# Side-chain swaps in a nanobody against an HTH iclR-type domain-containing protein

Target, an HTH iclR-type domain-containing protein or one domain of it: MNWLDRLSVRELRALRFLREKPQGASLKEISDSLGIPPSSAHGLMQKLLALNLVDKNGQGKYYLTKAGEQVLEKIGAIITG

Starting nanobody binder, numbered sequentially along the chain: EVQLVESGGGTVQPGGSLRLSCEVSGTIPSILGYGWDRQAPGKQRELVATINNKGRTKYADSVKGRFAISRDKDKNTVYLEMNNLKPEDTAVYYCDVLSIDYETETFLLSWGQGTQVTVSS

Backbone model:
């Protein structure tokens, strides 16, 4: 039996935002897009990093991993159906 | 706890057909839908098909028209009918379930162990 970690609605919104940013997004861009404080955006990104759904490059930009893209694709396909 | 067990894999000639089954059991939050993914050696895992709790289906372009996902509500079983199989369909096929815990507003995605499908002449 296999379980993936759970994702909140806010975390899903962050993943959707990052999908539109193939070059990556800064913490400020994530904070602004979601309408949340930078400290909240930071905590959210730390969880997504730990889940290997996002990664961070040497310029401090966050982007989706392949796992993040796959999770987003699966959830989106089911929810929007 | 959710348990997913895939079956029905095997070896078939090009042009052949297979039917995969996925038995879903255990205690789970509200189910939103099911899916099938596949992963071939050396390739990335890819979405094959989904079916949501309203019965709406979606398919990857590479399998559209050849594969059909369905479910048996009475048995908590999900199927993938695969027709006109091609060598590029060779992969391990995984069943998955998406559920939501409304109390915590949290999505859960669970996967099975996979079943091998091999299409070879």
């Amino acid at each position: 039996m296999n379980w993936l970690d759970r994702l909140s609605v806010r975390e899903l919104r962050a993943l959707r935002f990052l999908r539109e940013k193939p070059q990556g997004a800064s913490l400020k861009e994530i904070s602004d897009s979601l309408g949340i404080p930078p400290s909240s955006a930071h905590g959210l990104m730390q969880k997504l990093l730990a889940l290997n759904l996002v990664d961070k490059n040497g310029q401090g930009k966050y982007y989706l991993t392949k796992a993040g893209e796959q999770v987003l694709e699966k959830i989106g396909a089911i929810i929007t159906g | 706890e959710v348990q997913l067990v895939e079956s029905g894999g095997g070896t078939v000639q090009p042009g052949g057909s297979l039917r995969l089954s996925c038995e879903v059991s255990g205690t789970i939050p509200s189910i939103l839908g099911y899916g099938w993914d596949r992963q071939a050696p050396g390739k990335q895992r890819e979405l094959v098909a989904t079916i949501n709790n309203k019965g709406r289906t979606k398919y990857a372009d590479s399998v559209k028209g050849r594969f059909a996902i369905s479910r048996d509500k009475d048995k908590n079983t999900v199927y993938l009918e695969m027709n006109n199989l091609k060598p590029e369909d060779t992969a391990v096929y995984y069943c998955d379930v998406l559920s939501i815990d409304y109390e915590t507003e949290t999505f859960l995605l669970s996967w099975g162990q996979g079943t091998q499908v091999t299409v070879s002449s």

All structures and effects described here come from computational predictions of the interface, not from measurement.

1. Here Asp96→Arg, in the binder's CDR3, is examined, and predicted binding is greatly diminished relative to the starting design. Asp96 packs against target Lys74 and forms a salt bridge with it, whereas the arginine variant cannot be placed reliably on the target. Reversing the charge probably turns attraction into repulsion.

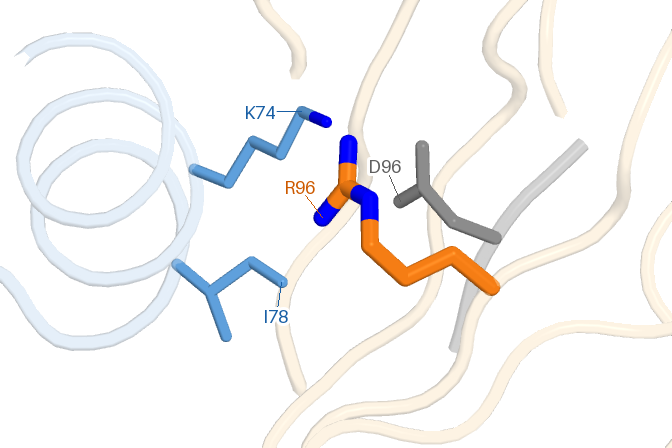
Asp96→Arg near target Lys74 and Ile78, with the old side chain gray, the new one orange and target residues blue. The close-ups each come from a single predicted structure, whose polar contacts are dashed; the discussion ignores those that don't recur across predictions.

2. The Leu32→Phe/Thr50→Asn/Lys58→Glu candidate is expected to bind less tightly than the current lead, still the starting design. In CDR1, Phe32 reaches target Ile79. In CDR2, Asn50 trades packing against target Ala77 for a hydrogen bond to Lys74, and Glu58 loses target Gly81. Binder Asn52 also loses its hydrogen bond to the target's Ile78 backbone. No single swap can be blamed.

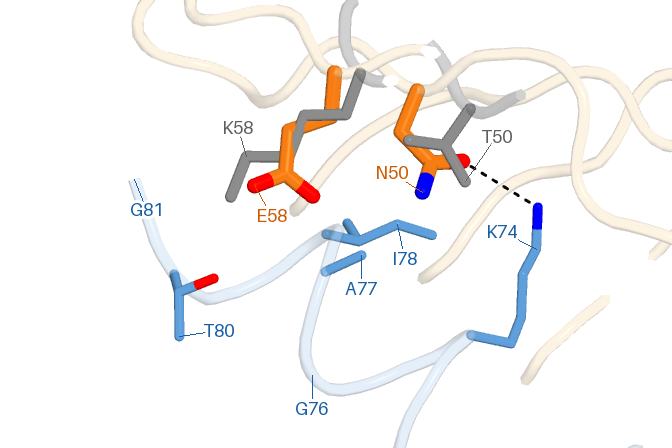
Thr50→Asn/Lys58→Glu with target Lys74, Ala77, Ile78 and Gly81.

3. On this prediction, Thr106→Ile would make binding essentially no different. This CDR3 position keeps its contact with target Arg6 and gives up Leu7, so neither that second contact nor the threonine hydroxyl appears essential.

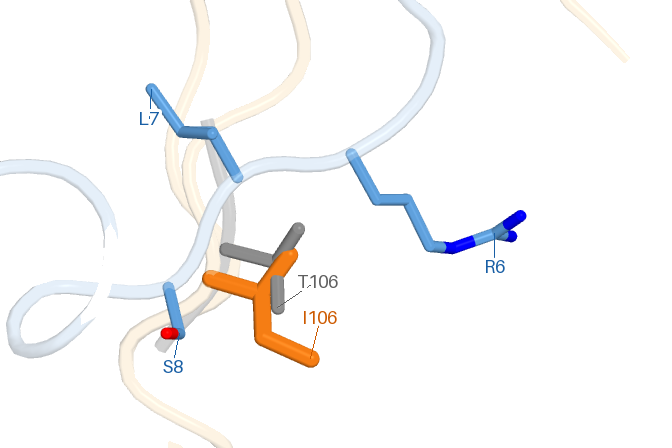
Thr106→Ile with target Arg6, Leu7 and Ser8.

4. The Ser30→Arg swap is about neutral for predicted affinity. Neither side chain at this CDR1 position makes lasting contact with the target, which probably explains why the added bulk and charge are tolerated.

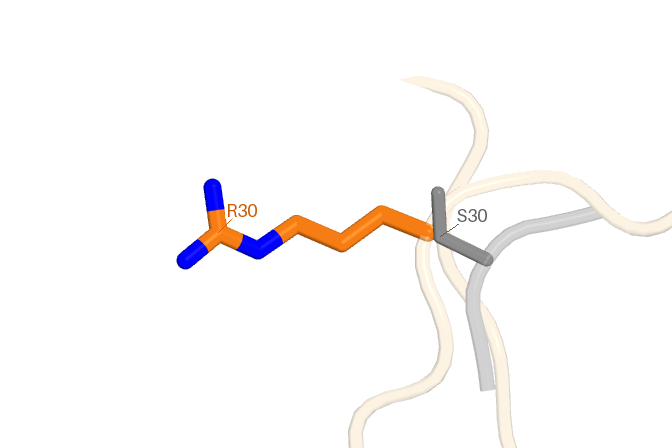
Ser30→Arg, with no target residue near enough to draw.

5. Where Phe107→Tyr/Leu108→Ile/Ser110→Met is made in CDR3, computed affinity climbs, and this candidate becomes the current lead. Like phenylalanine, Tyr107 forms a backbone hydrogen bond with target Leu7 and lies against the hydrophobic Val9, Leu12 and Ile79. Ile108 keeps target Arg6 and adds Leu4. Met110 also reaches target Leu4, where serine only grazed Trp3. Binder Asn52 loses its hydrogen bond. The extra nonpolar packing could help, but this comparison does not separate the swaps.

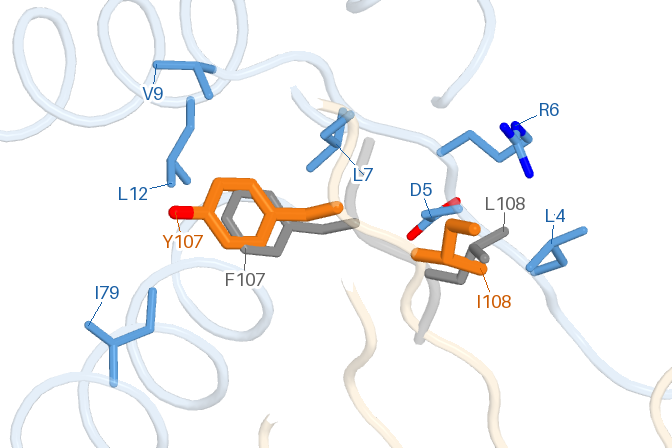
Phe107→Tyr/Leu108→Ile with target Leu4, Arg6, Leu7, Val9, Leu12 and Ile79.

6. Here Tyr34→Leu/Lys58→Phe/Thr106→Ala is examined, and modelled binding is sharply diminished. Leu34 loses a glancing contact with target Ile78. Phe58 keeps target Ala77 but loses Gly81 and a hydrogen bond to Thr80. Ala106 loses target Leu7, a loss tolerated in candidate 3, so the cause may lie elsewhere. New polar links from binder Asp101 and Thr104 to target Arg6 do not compensate.

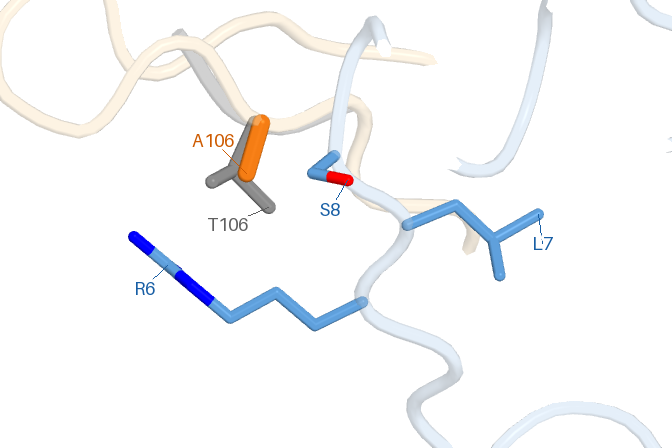
Thr106→Ala with target Arg6, Leu7 and Ser8.

7. Taken alone, Ser99→Gly is expected to leave binding about as tight as in the current lead. Neither residue at this CDR3 position engages the target consistently. Binder Ile108 loses contact with target Leu4 at no evident cost.

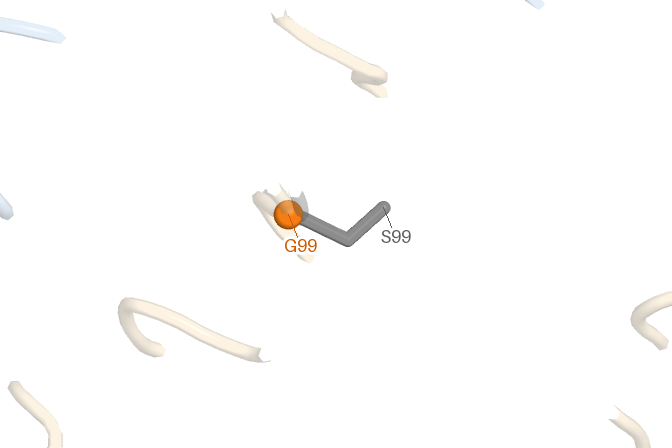
Ser99→Gly, with no target residue near enough to draw.

8. On this prediction, Leu98→Ile would leave binding much the same. Both isomers cover Ile75 and Ile78 on the target helix, and isoleucine also touches target Lys74. Binder Leu109 shifts from target Lys74 to Ile75, and binder Asn52 regains its hydrogen bond. Either branched hydrophobe seems to suit this patch.

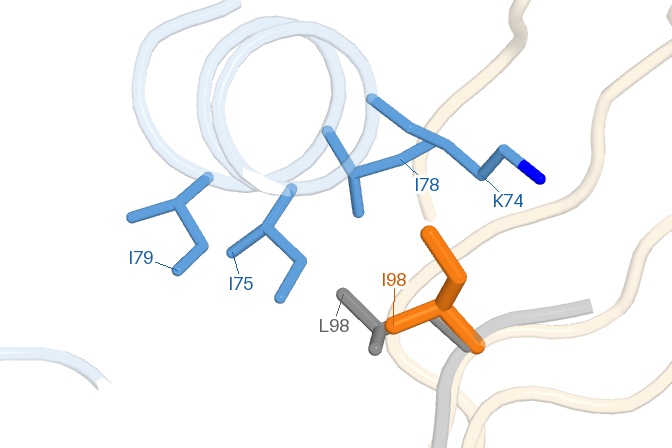
Leu98→Ile with target Lys74, Ile75, Ile78 and Ile79.

9. The Leu109→Lys swap in CDR3 reduces predicted affinity. Leucine rests against target Lys74, whereas lysine brings a like charge close to it. Although Lys109 gains packing and a backbone hydrogen bond with target Leu4, binder framework residues Gln44, Arg45 and Leu47 lose target Lys66, Gln70 and Glu73, respectively. Repulsion plausibly loosens the hold on this helix.

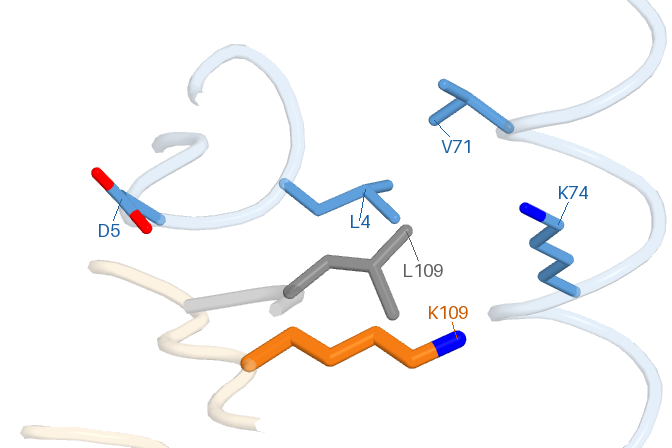
Leu109→Lys with target Leu4, Asp5, Val71 and Lys74.

10. Where Thr50→Ala is made, computed affinity is roughly preserved. Alanine still meets target Ala77 and Ile78, suggesting that a small side chain suffices. Binder Gln44 and Asn52 gain hydrogen bonds to the target, while binder Leu47 and Asn52 lose packing.

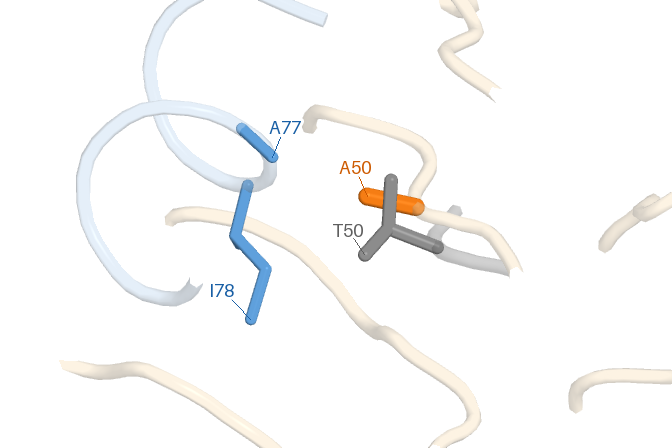
Thr50→Ala with target Ala77 and Ile78.

11. Here Thr50→Trp/Asp96→Tyr/Ile108→Arg is examined, and predicted binding is diminished. Trp50 retains target Ala77 and Ile78. Tyr96 lies against target Lys74 and Ile78 but cannot form the salt bridge, and Arg108 leaves target Leu4 and sets a positive charge beside target Arg6. The framework contacts lost in candidate 9 disappear again. Poorer charge matching is a plausible cause, though no swap is isolated.

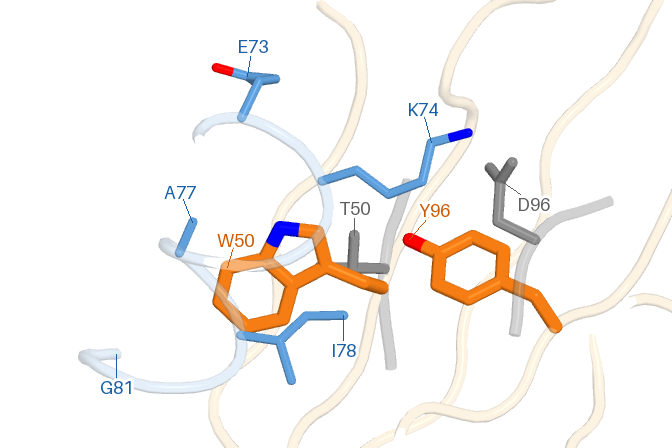
Thr50→Trp/Asp96→Tyr with target Lys74, Ala77 and Ile78.

12. The Ile28→Leu/Ile108→Leu/Met110→Ser candidate may well bind as tightly as the current lead, by this prediction. Binder position 28 stays clear of the target, and the two reversions give up their packing against target Leu4. Because Tyr107 remains, it is the likeliest source of the gain in candidate 5, although its contacts, which match phenylalanine's, do not explain why.

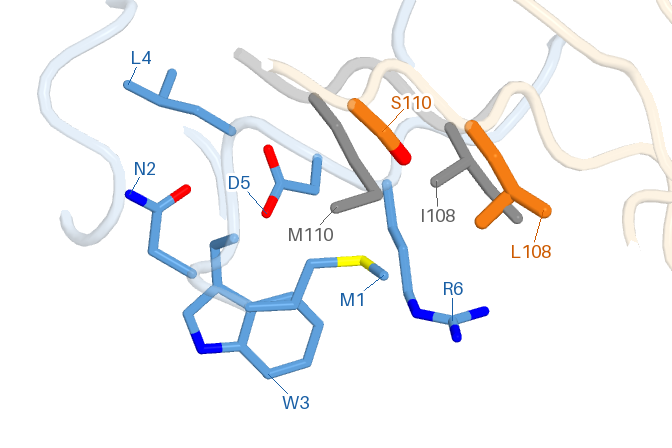
Ile108→Leu/Met110→Ser with target Trp3, Leu4 and Arg6.

13. On this prediction, Gly33→Val would make binding much weaker. This CDR1 glycine just brushes target Ile78, and with valine no dependable complex emerges. There may be no room for a branched side chain, or the loop may need glycine's backbone freedom.

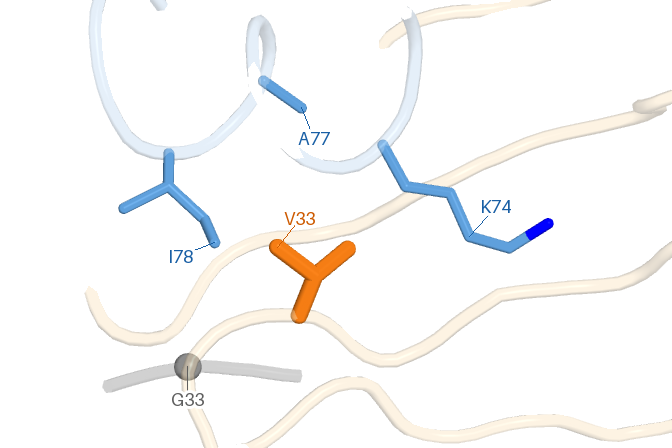
Gly33→Val with target Lys74, Ala77 and Ile78.

14. The Ile100→Phe swap in CDR3 enhances predicted affinity and is carried into the current lead. Isoleucine makes no persistent target contact, whereas phenylalanine reaches target Val9. The longer aromatic side chain probably extends the hydrophobic cover that binder Tyr107 already gives this residue.

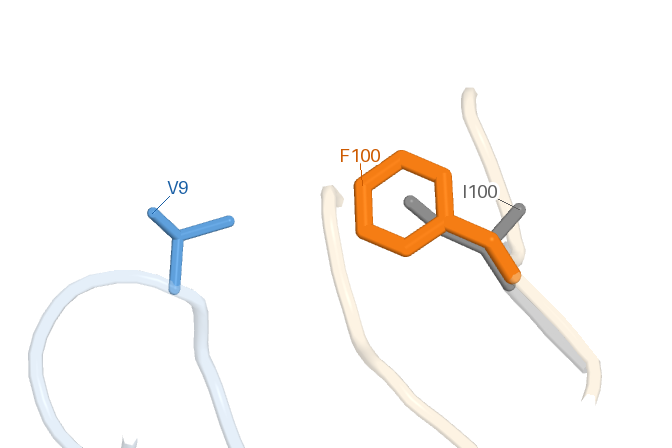
Ile100→Phe with target Val9.

15. Where Asp96→Asn/Tyr107→His/Leu109→Arg is made, computed affinity falls steeply, and the bound arrangement becomes uncertain. Asn96 removes a charge that pairs with target Lys74, and Arg109 puts a positive charge where leucine touched target Val71 and Lys74. His107 offers a smaller, more polar ring to target Val9, Leu12 and Ile79. Any of these could contribute.

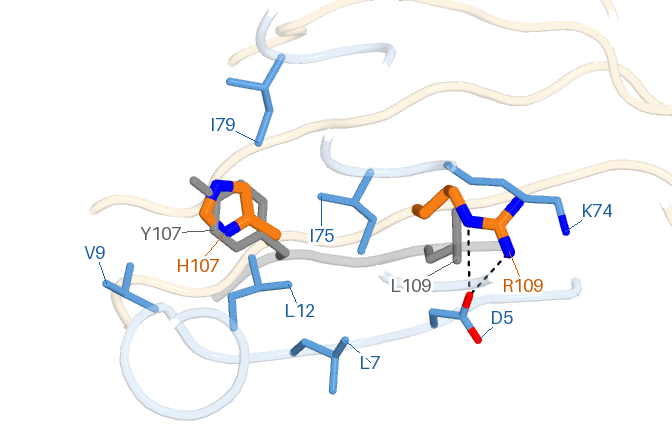
Tyr107→His/Leu109→Arg with target Asp5, Val9, Leu12, Lys74 and Ile79.

16. Here Lys58→Tyr/Ile108→His/Met110→Leu is examined, and modelled binding is greatly diminished. Tyr58 hydrogen-bonds to target Glu73 instead of Thr80 and loses Gly81. His108 loses target Leu4, and Leu110 moves from target Asn2 and Leu4 to Trp3. Every candidate replacing binder Lys58 so far fares worse, which hints at a role for it, but always alongside other swaps.

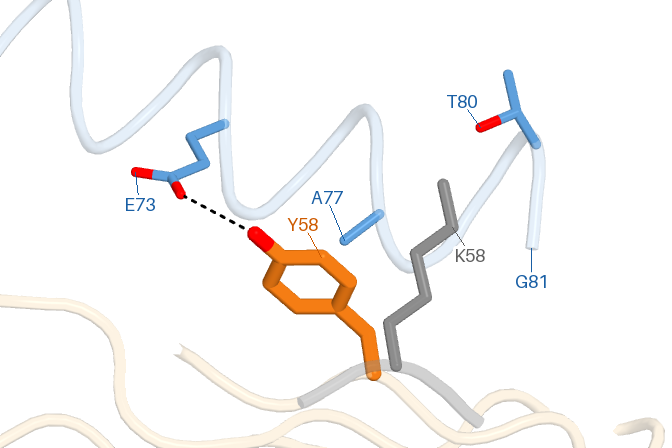
Lys58→Tyr with target Glu73, Ala77, Thr80 and Gly81.

17. Taken alone, the Asn52→Leu variant is expected to bind far less tightly than the current lead. Leucine keeps target Ile78 and adds Gly81, but its CDR2 neighbor Lys58 loses target Ala77 and the hydrogen bond to Thr80. A nonpolar side chain may suit the target's chain end poorly, since asparagine bonds to backbone groups there in several other candidates.

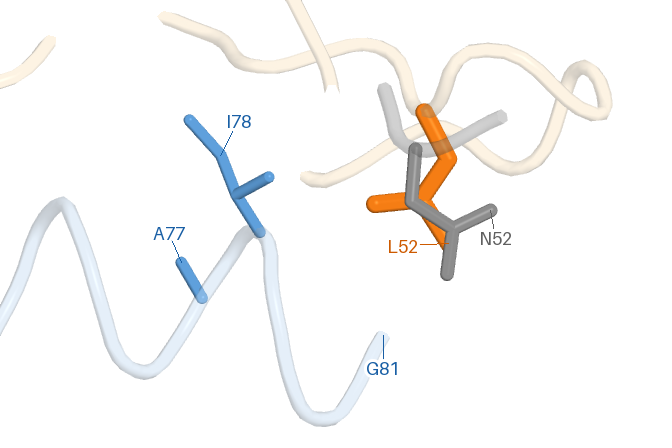
Asn52→Leu with target Ala77, Ile78 and Gly81.

18. On this prediction, Gly35→Asn would make binding stronger, and the swap joins the current lead. Glycine at this CDR1 position has no stable target contact, while asparagine hydrogen-bonds to the backbone of target Lys74 and packs against Ile78. It appears to fill unused space, outweighing contacts lost by binder Val2, Asn52 and Lys58.

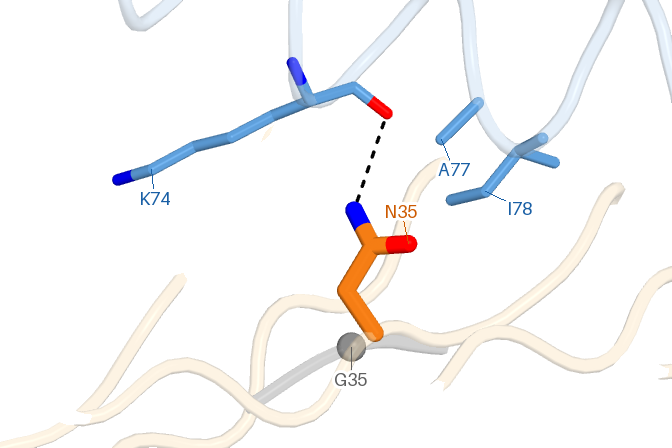
Gly35→Asn with target Lys74, Ala77 and Ile78.

19. The Gly33→Ile swap greatly reduces predicted affinity. As with valine, replacing the glycine that skims target Ile78 leaves no credible docked structure. This supports a limit of space or backbone shape, although only β-branched replacements are tested.

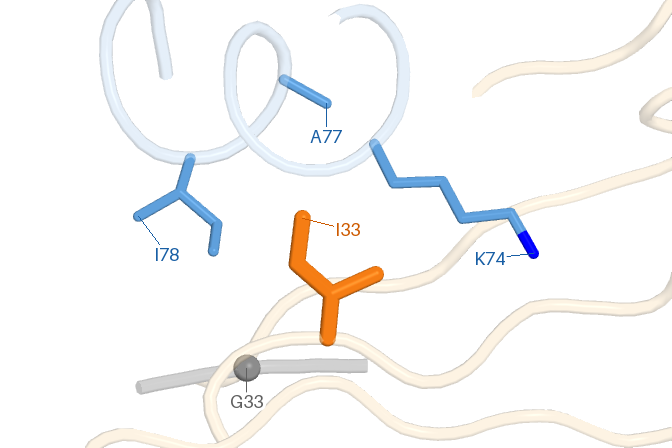
Gly33→Ile with target Lys74, Ala77 and Ile78.

The best design is candidate 18, which carries Gly35→Asn/Ile100→Phe/Phe107→Tyr/Leu108→Ile/Ser110→Met. It is predicted to bind far better than the start, with a confidently modelled interface.

Final sequence: EVQLVESGGGTVQPGGSLRLSCEVSGTIPSILGYNWDRQAPGKQRELVATINNKGRTKYADSVKGRFAISRDKDKNTVYLEMNNLKPEDTAVYYCDVLSFDYETETYILMWGQGTQVTVSS

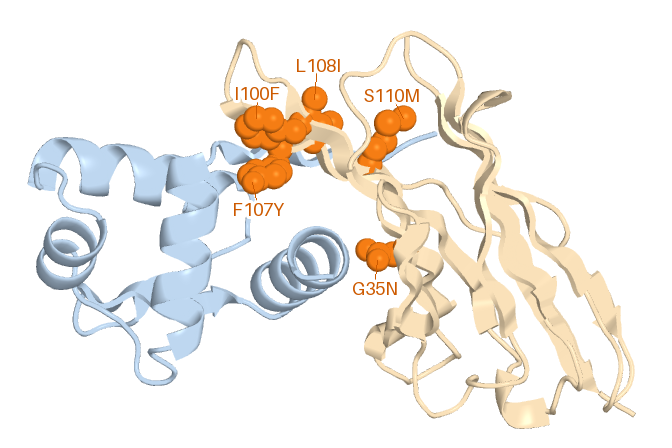
The final complex, with the target pale blue, the binder pale orange and side chains that differ from the start as orange spheres.

The predictions favor a binder that holds both the target's N-terminal strand and its C-terminal helix. Binder Glu105, Tyr107, Leu109 and Trp111 pair backbone to backbone with target Val9, Leu7, Asp5 and Trp3, respectively. Aromatic side chains, phenylalanine at binder position 100 and probably tyrosine at 107, suit the hydrophobic patch around target Val9.

On the helix, target Lys74 is best met by the binder's acidic Asp37 and Asp96, nonpolar Leu109 and hydrogen-bonding Asn35. Leucine or isoleucine at binder position 98 covers target Ile75 and Ile78, and threonine or alanine suffices at binder position 50. The predictions also favor keeping binder Gly33, Asn52 and, less certainly, Lys58. They disfavor positive charge at binder positions 96 and 109, β-branched side chains at 33 and leucine at 52.